Editing a minibinder against a PIN family toxin

The target was the PIN family toxin component of a toxin-antitoxin system from Bacteroidota.

Target sequence: MPPRVRIRIVVDTNVLISWLIGRRLREIDKLLIQERYQLCFSTRALAELAEVTRRPKMRKYFTLAQAEENIERLGRVAKVVKPEPKVLPICRDAKDDFLLALAKAAKADLLITGDEDLLVLKKHGGARIITPAAFLKELATVL

Starting minibinder sequence: GDDEEEEEEEEAERIFDAALDEYNDAFDAFENNPTDETFDALEKADIEFFESFVEYDRLWRRRR

Computed backbone of the complex, before any changes:
Amino acid sequence: MPPRVRIRIVVDTNVLISWLIGRRLREIDKLLIQERYQLCFSTRALAELAEVTRRPKMRKYFTLAQAEENIERLGRVAKVVKPEPKVLPICRDAKDDFLLALAKAAKADLLITGDEDLLVLKKHGGARIITPAAFLKELATVL
Amino acid sequence: GDDEEEEEEEEAERIFDAALDEYNDAFDAFENNPTDETFDALEKADIEFFESFVEYDRLWRRRR
Repeated sequence: MPPRVRIRIVVDTNVLISWLIGRRLREIDKLLIQERYQLCFSTRALAELAEVTRRPKMRKYFTLAQAEENIERLGRVAKVVKPEPKVLPICRDAKDDFLLALAKAAKADLLITGDEDLLVLKKHGGARIITPAAFLKELATVL
Repeated sequence: GDDEEEEEEEEAERIFDAALDEYNDAFDAFENNPTDETFDALEKADIEFFESFVEYDRLWRRRR
């Protein structure tokens, strides 16, 4: 039975890449199977993931078919948020400002990233900004 | 020149691969023995992997 209130999360594309490359698919599966969490994406984030996974370097980690299967699965289960960008120049990198706008538009509870420029903010809107390690620690407590 | 840019990209790829290996080691250590010390190492590895990917991605995009 799905939980009544889902914890909405936005995951930095770089973190998703690290989980895919490092064969940490169990973390992704835990999000998808538990139904406690609602992964929130934008079309831009899915496109970026697809572009990076098609680069020649990635063949040493996974086949194109494996990448496409995982991206298709993420696209089926994630809630695609139409970001309403009022992108404020908070960070040095405009890509980081887009992630903050996405987290706000999604009404995310968590923004998961390894980017120190984002982490220093601690939170944005209703979202706590935490590392993948901190997320894994919280996941272990809930599971 | 093009040779120097290719060498920079190849070096960034090696640094990225090394950071991924360190991340995997830190992840396994934390999963097997969750302590403050293994958590701190994993969190550091998160940040270092992010930095290596950003540099790799920057150099990849520079040549395109």

Nothing here was measured; every structure and every effect on binding is a computed prediction.

The first design made the edit F49Y in the binder's second helix, where Phe49 rested against the target's Ser18. The substitution was predicted to enhance affinity. Tyr49 kept that contact, leaned on the target's Asn14 and hydrogen-bonded to its backbone, so the added hydroxyl probably anchored a ring that already fitted. This design became the baseline, the sequence on which further edits were made.

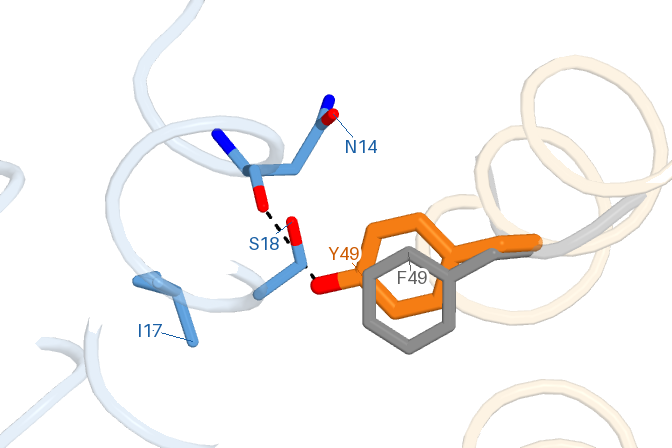
F49Y, with the old side chain in gray, the new one in orange and the target's Asn14, Ile17 and Ser18 in blue. These views use one predicted model apiece and draw its polar contacts as dashes; the text follows the consensus of the predictions, so the two can differ.

Next door, F50L replaced a ring that lay against the target's Asn14 and its loop residues Gly114 and Asp115. This variant lost predicted affinity and was dropped. Leu50 touched the target's Val15 instead, suggesting that a shorter, branched side chain could not cover the loop as a flat ring did.

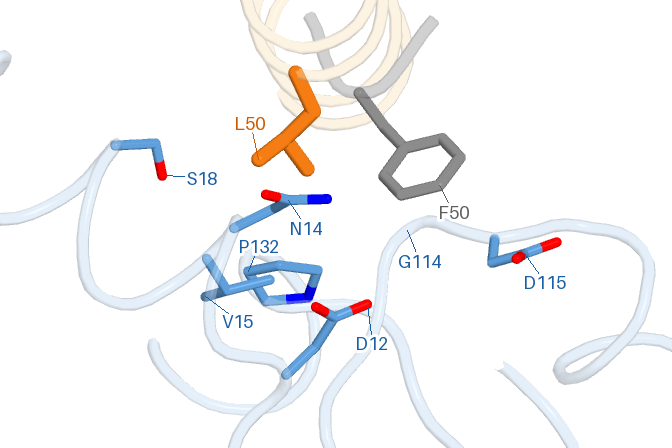
F50L among the target's Asn14, Val15, Gly114 and Asp115.

E43S shortened a second-helix glutamate that sat against the target's Thr131 and hydrogen-bonded to it. In the model, the edit rendered the binder far less sticky, and Glu43 stayed. Ser43 only grazed the target's Ala133, and the binder's Ile47 and Tyr49 each lost some packing. Serine can form hydrogen bonds too, but was probably too short to reach the threonine.

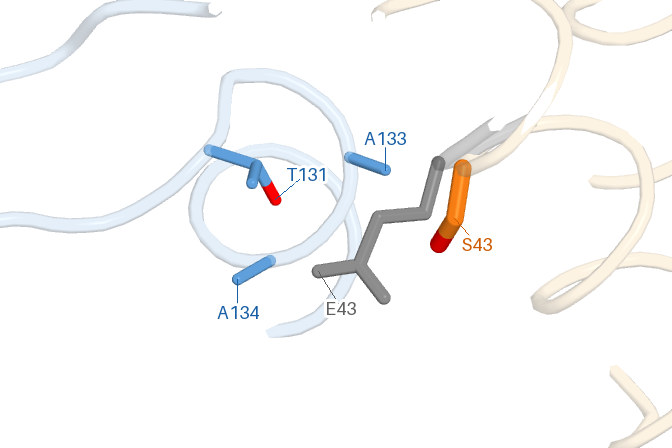
E43S beside the target's Thr131, Ala133 and Ala134.

In the first helix, Y23S removed a tyrosine that touched the target's Ser18 and hydrogen-bonded to its Trp19. After the edit, the binder showed a loss in predicted affinity relative to the baseline. Ser23 bonded to the target's Arg24 instead, and nearby salt bridges changed partners. These contacts apparently could not replace a large ring reaching to the target's helix, and Tyr23 was kept.

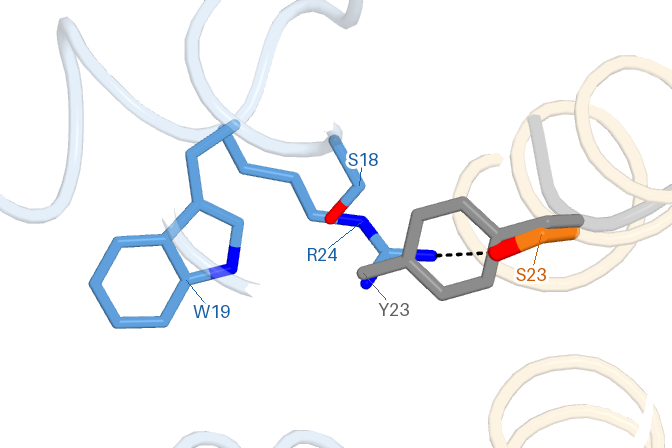
Y23S with the target's Ser18, Trp19 and Arg24.

D46E lengthened a second-helix aspartate that met the target's Pro132 and hydrogen-bonded to the backbone of its Ala133. Introduced into the baseline, it produced a loss in computed binding and was set aside. Glu46 preserved those contacts, but the binder's Phe16, Leu20 and Tyr23 gave up some of theirs. The extra length may have nudged the first helix out of position.

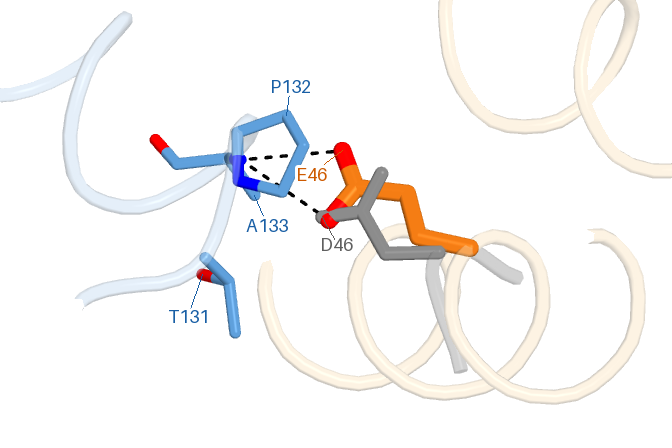
D46E next to the target's Thr131, Pro132 and Ala133.

F50H returned to the binder's phenylalanine lying over the target's Asn14, Gly114 and Asp115. In terms of predicted binding, it was an improvement over the baseline. His50 still covered Gly114 and Asp115, and it hydrogen-bonded to Asn14 and Asp115. Histidine likely suited this polar patch because it offered the flat shape that leucine lacked, plus nitrogens able to bond. The baseline now carried F49Y+F50H.

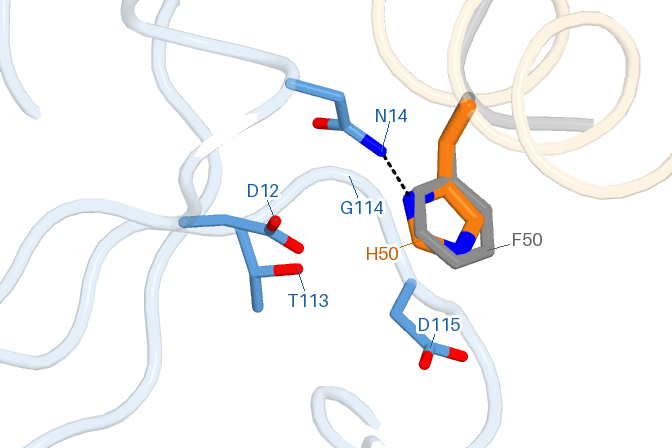
F50H among the target's Asp12, Asn14, Gly114 and Asp115.

Farther along the second helix, D57L replaced an aspartate that formed a salt bridge with the target's Arg55. The substitution sharply reduced predicted affinity and was discarded. Leu57 merely brushed the target's Asn14 and Val52, and some packing was lost elsewhere. The likely cost was leaving the arginine without its acidic partner while gaining almost no hydrophobic contact.

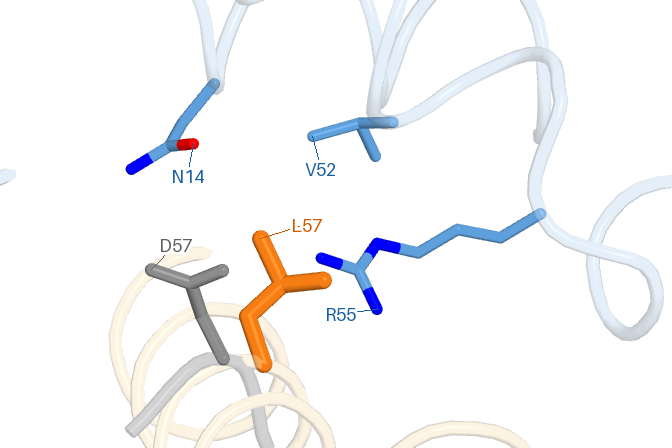
D57L near the target's Asn14, Val52 and Arg55.

R64Q changed the binder's last residue, which had no lasting contact with the target. The variant kept about the same predicted affinity. Gln64 found no steady partner either, as might be expected at a free chain end, and the baseline stood.

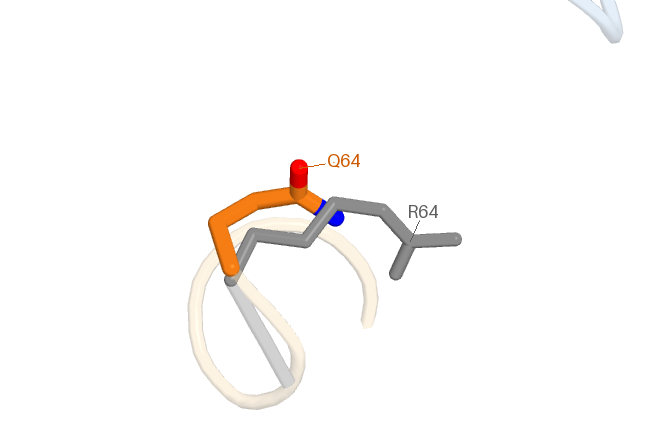
R64Q, with no target residue near enough to be drawn.

E13Q took the charge off a first-helix glutamate lying against the target's Lys57. As modelled, the binder was about as sticky as before, and Glu13 remained. Gln13 made the same contact, which suggested that the negative charge was dispensable here.

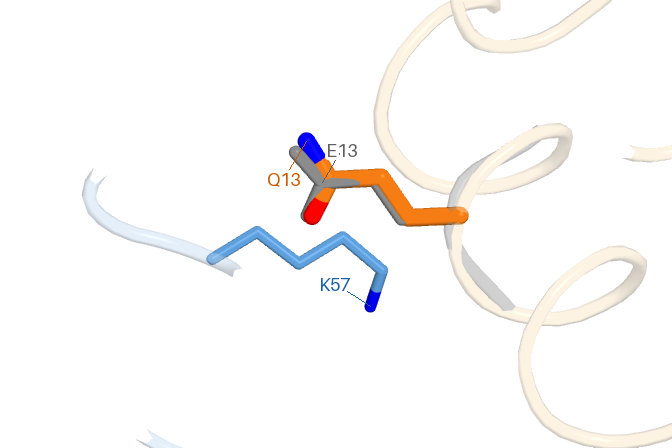
E13Q beside the target's Lys57.

I47L moved the branch point of a second-helix side chain that touched the target's Glu116. With this edit, the binder showed lower predicted affinity than the baseline, so Ile47 stayed. Leu47 reached the target's Gly114 as well as Glu116, while the binder's Phe53 lost contact with the target's Ile17. The helix may have shifted, though the contacts gave no clear explanation.

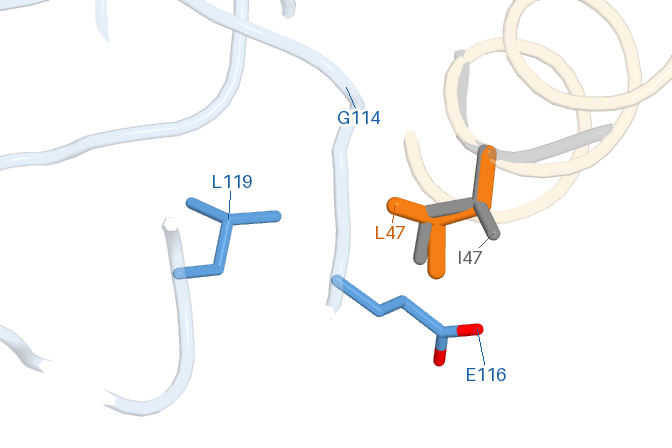
I47L with the target's Gly114, Glu116 and Leu119.

L42F enlarged a second-helix leucine that rested on the target's Ala133. Placed in the baseline, it produced a large loss in predicted binding and was dropped. Phe42 touched both Ala133 and the target's Leu136, but the binder's His50 lost its hydrogen bond to the target's Asp115, and the binder's Leu20 and Tyr49 lost some packing. The bulkier ring may have acted as a wedge, gaining local contact at the expense of the wider fit.

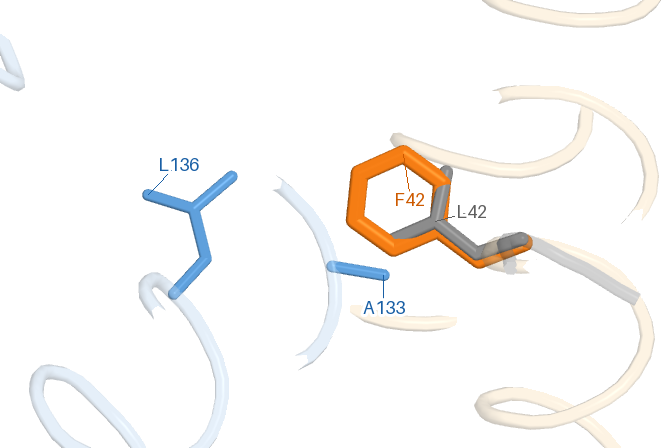
L42F next to the target's Ala133 and Leu136.

D28E lengthened a first-helix aspartate that formed a salt bridge with the target's Arg24. For predicted binding, it was neither a gain nor a loss, and it was not adopted. Glu28 hardly reached the arginine, which implied that this salt bridge had contributed little.

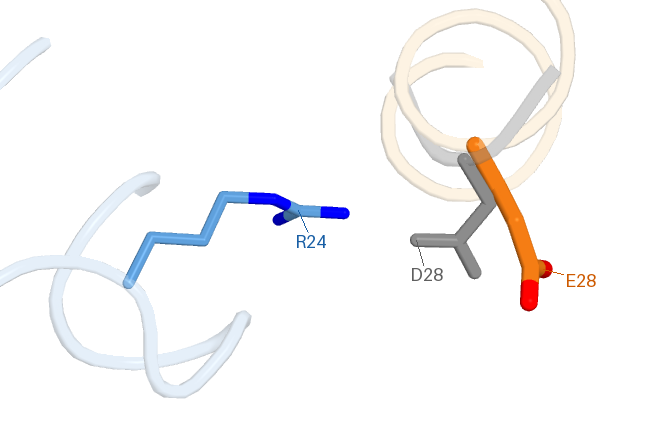
D28E beside the target's Arg24.

E13K reversed the charge of the binder's glutamate that lay against the target's Lys57. The substitution was predicted to reduce affinity greatly, and Glu13 was kept. Lys13 still touched Lys57, while the binder's Asn24 lost a backbone hydrogen bond to the target's Arg24. Since neutral glutamine had been tolerated, repulsion between the lysines was the likeliest cause.

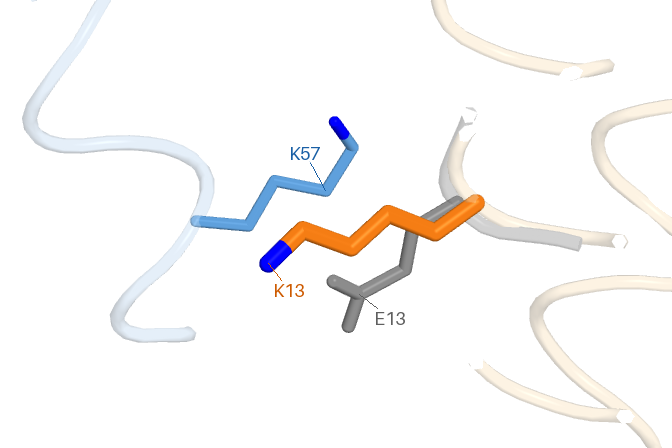
E13K beside the target's Lys57.

Near the end of the second helix, R61K replaced an arginine that formed a salt bridge with the target's Glu51 and sat close to its Arg55. The variant roughly held its predicted affinity, leaving the baseline unchanged. Lys61 lost the bridge and stayed near the like-charged Arg55, so the pairing with Glu51 probably mattered little.

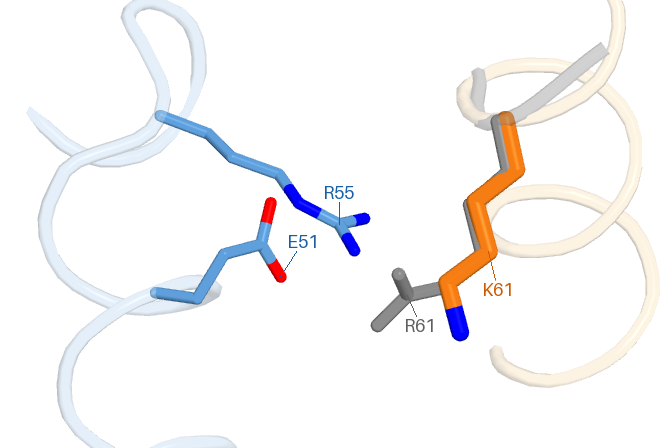
R61K with the target's Glu51 and Arg55.

F16L trimmed a first-helix residue that leaned on the target's Lys57 and Met58. In the prediction, it left the binder no more or less sticky, and it was not carried forward. Leu16 held on to Lys57 alone, suggesting that a medium-sized hydrophobic group against the lysine was enough.

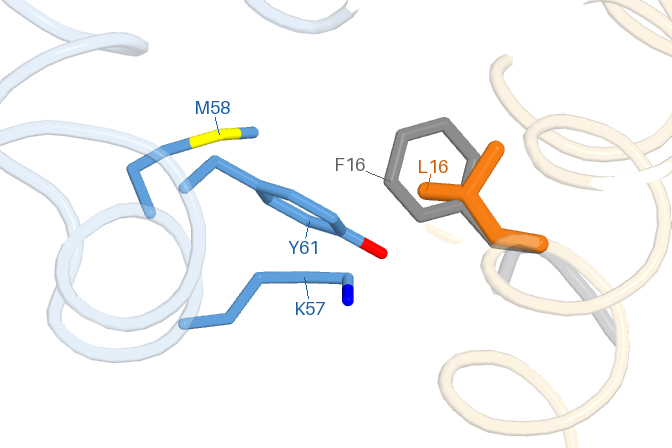
F16L near the target's Lys57, Met58 and Tyr61.

D28P put proline in place of the binder's aspartate paired with the target's Arg24. Afterward, the binder's predicted affinity was on par with the baseline, which stayed as it was. Pro28 made only a glancing contact with the arginine, and the binder's Leu20 and Asn24 lost some contact too. The salt bridge again seemed dispensable, although the contacts did not explain why proline, which usually disrupts helices, was tolerated.

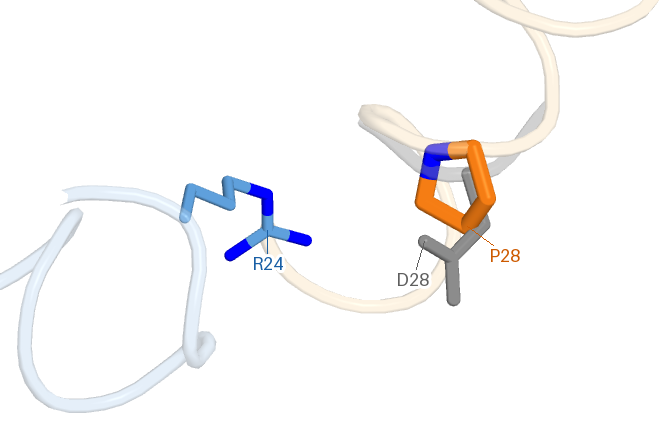
D28P beside the target's Arg24.

N24Q extended a first-helix asparagine that hydrogen-bonded to the target's Arg24. Added to the baseline, it produced no net change in computed binding and was not kept. Gln24 still bonded to the arginine but traded a backbone hydrogen bond there for one to the backbone of the target's Ser18, plausibly an even exchange.

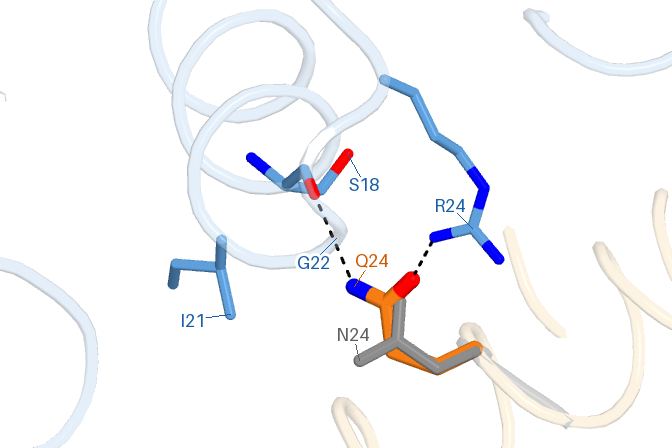
N24Q among the target's Ser18, Ile21, Gly22 and Arg24.

E31R reversed the charge of a first-helix glutamate that touched the target's Leu143. In terms of predicted binding, it was neither a step forward nor a step back, and Glu31 stayed. Arg31 formed a salt bridge with the target's Glu27 but also approached its Arg24, so attraction and repulsion may have cancelled.

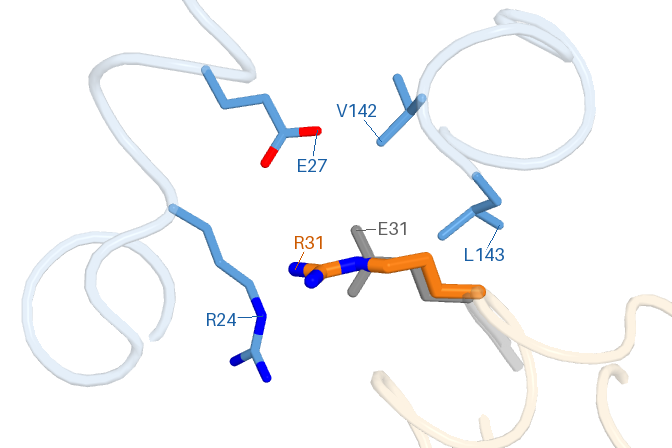
E31R with the target's Arg24, Glu27, Val142 and Leu143.

The best design overall was F49Y+F50H. It was predicted to bind far better than the starting minibinder, and its interface was modelled with confidence.

Final sequence: GDDEEEEEEEEAERIFDAALDEYNDAFDAFENNPTDETFDALEKADIEYHESFVEYDRLWRRRR

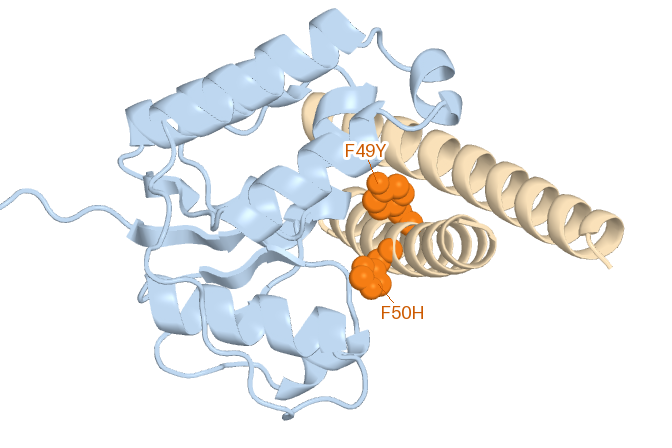
The whole final complex, with the target in pale blue, the binder in pale orange and the F49Y+F50H side chains as orange spheres.

Against this target, the predictions favored rings that could also form hydrogen bonds: the binder's Tyr49 at the target's Asn14, His50 at its Asn14 and Asp115, and Tyr23 at its Trp19. They also favored acids with suitable reach, namely the binder's Glu43 for the target's Thr131, Asp46 for its Ala133 backbone and Asp57 for its Arg55. Hydrophobic shape mattered as well, with leucine preferred to phenylalanine at binder position 42 and isoleucine to leucine at 47. The binder's Asp17, Leu20, Phe27, Phe39 and Phe53 also lined the modelled interface, but their importance went untested.

Binder positions 16, 24, 28, 31, 61 and 64 tolerated the edits tried, even when a salt bridge was lost. The predictions argued most strongly against shortening Glu43 to serine, swapping Asp57 for a hydrophobic residue, adding bulk at position 42 and placing a positive charge at position 13, beside the target's Lys57.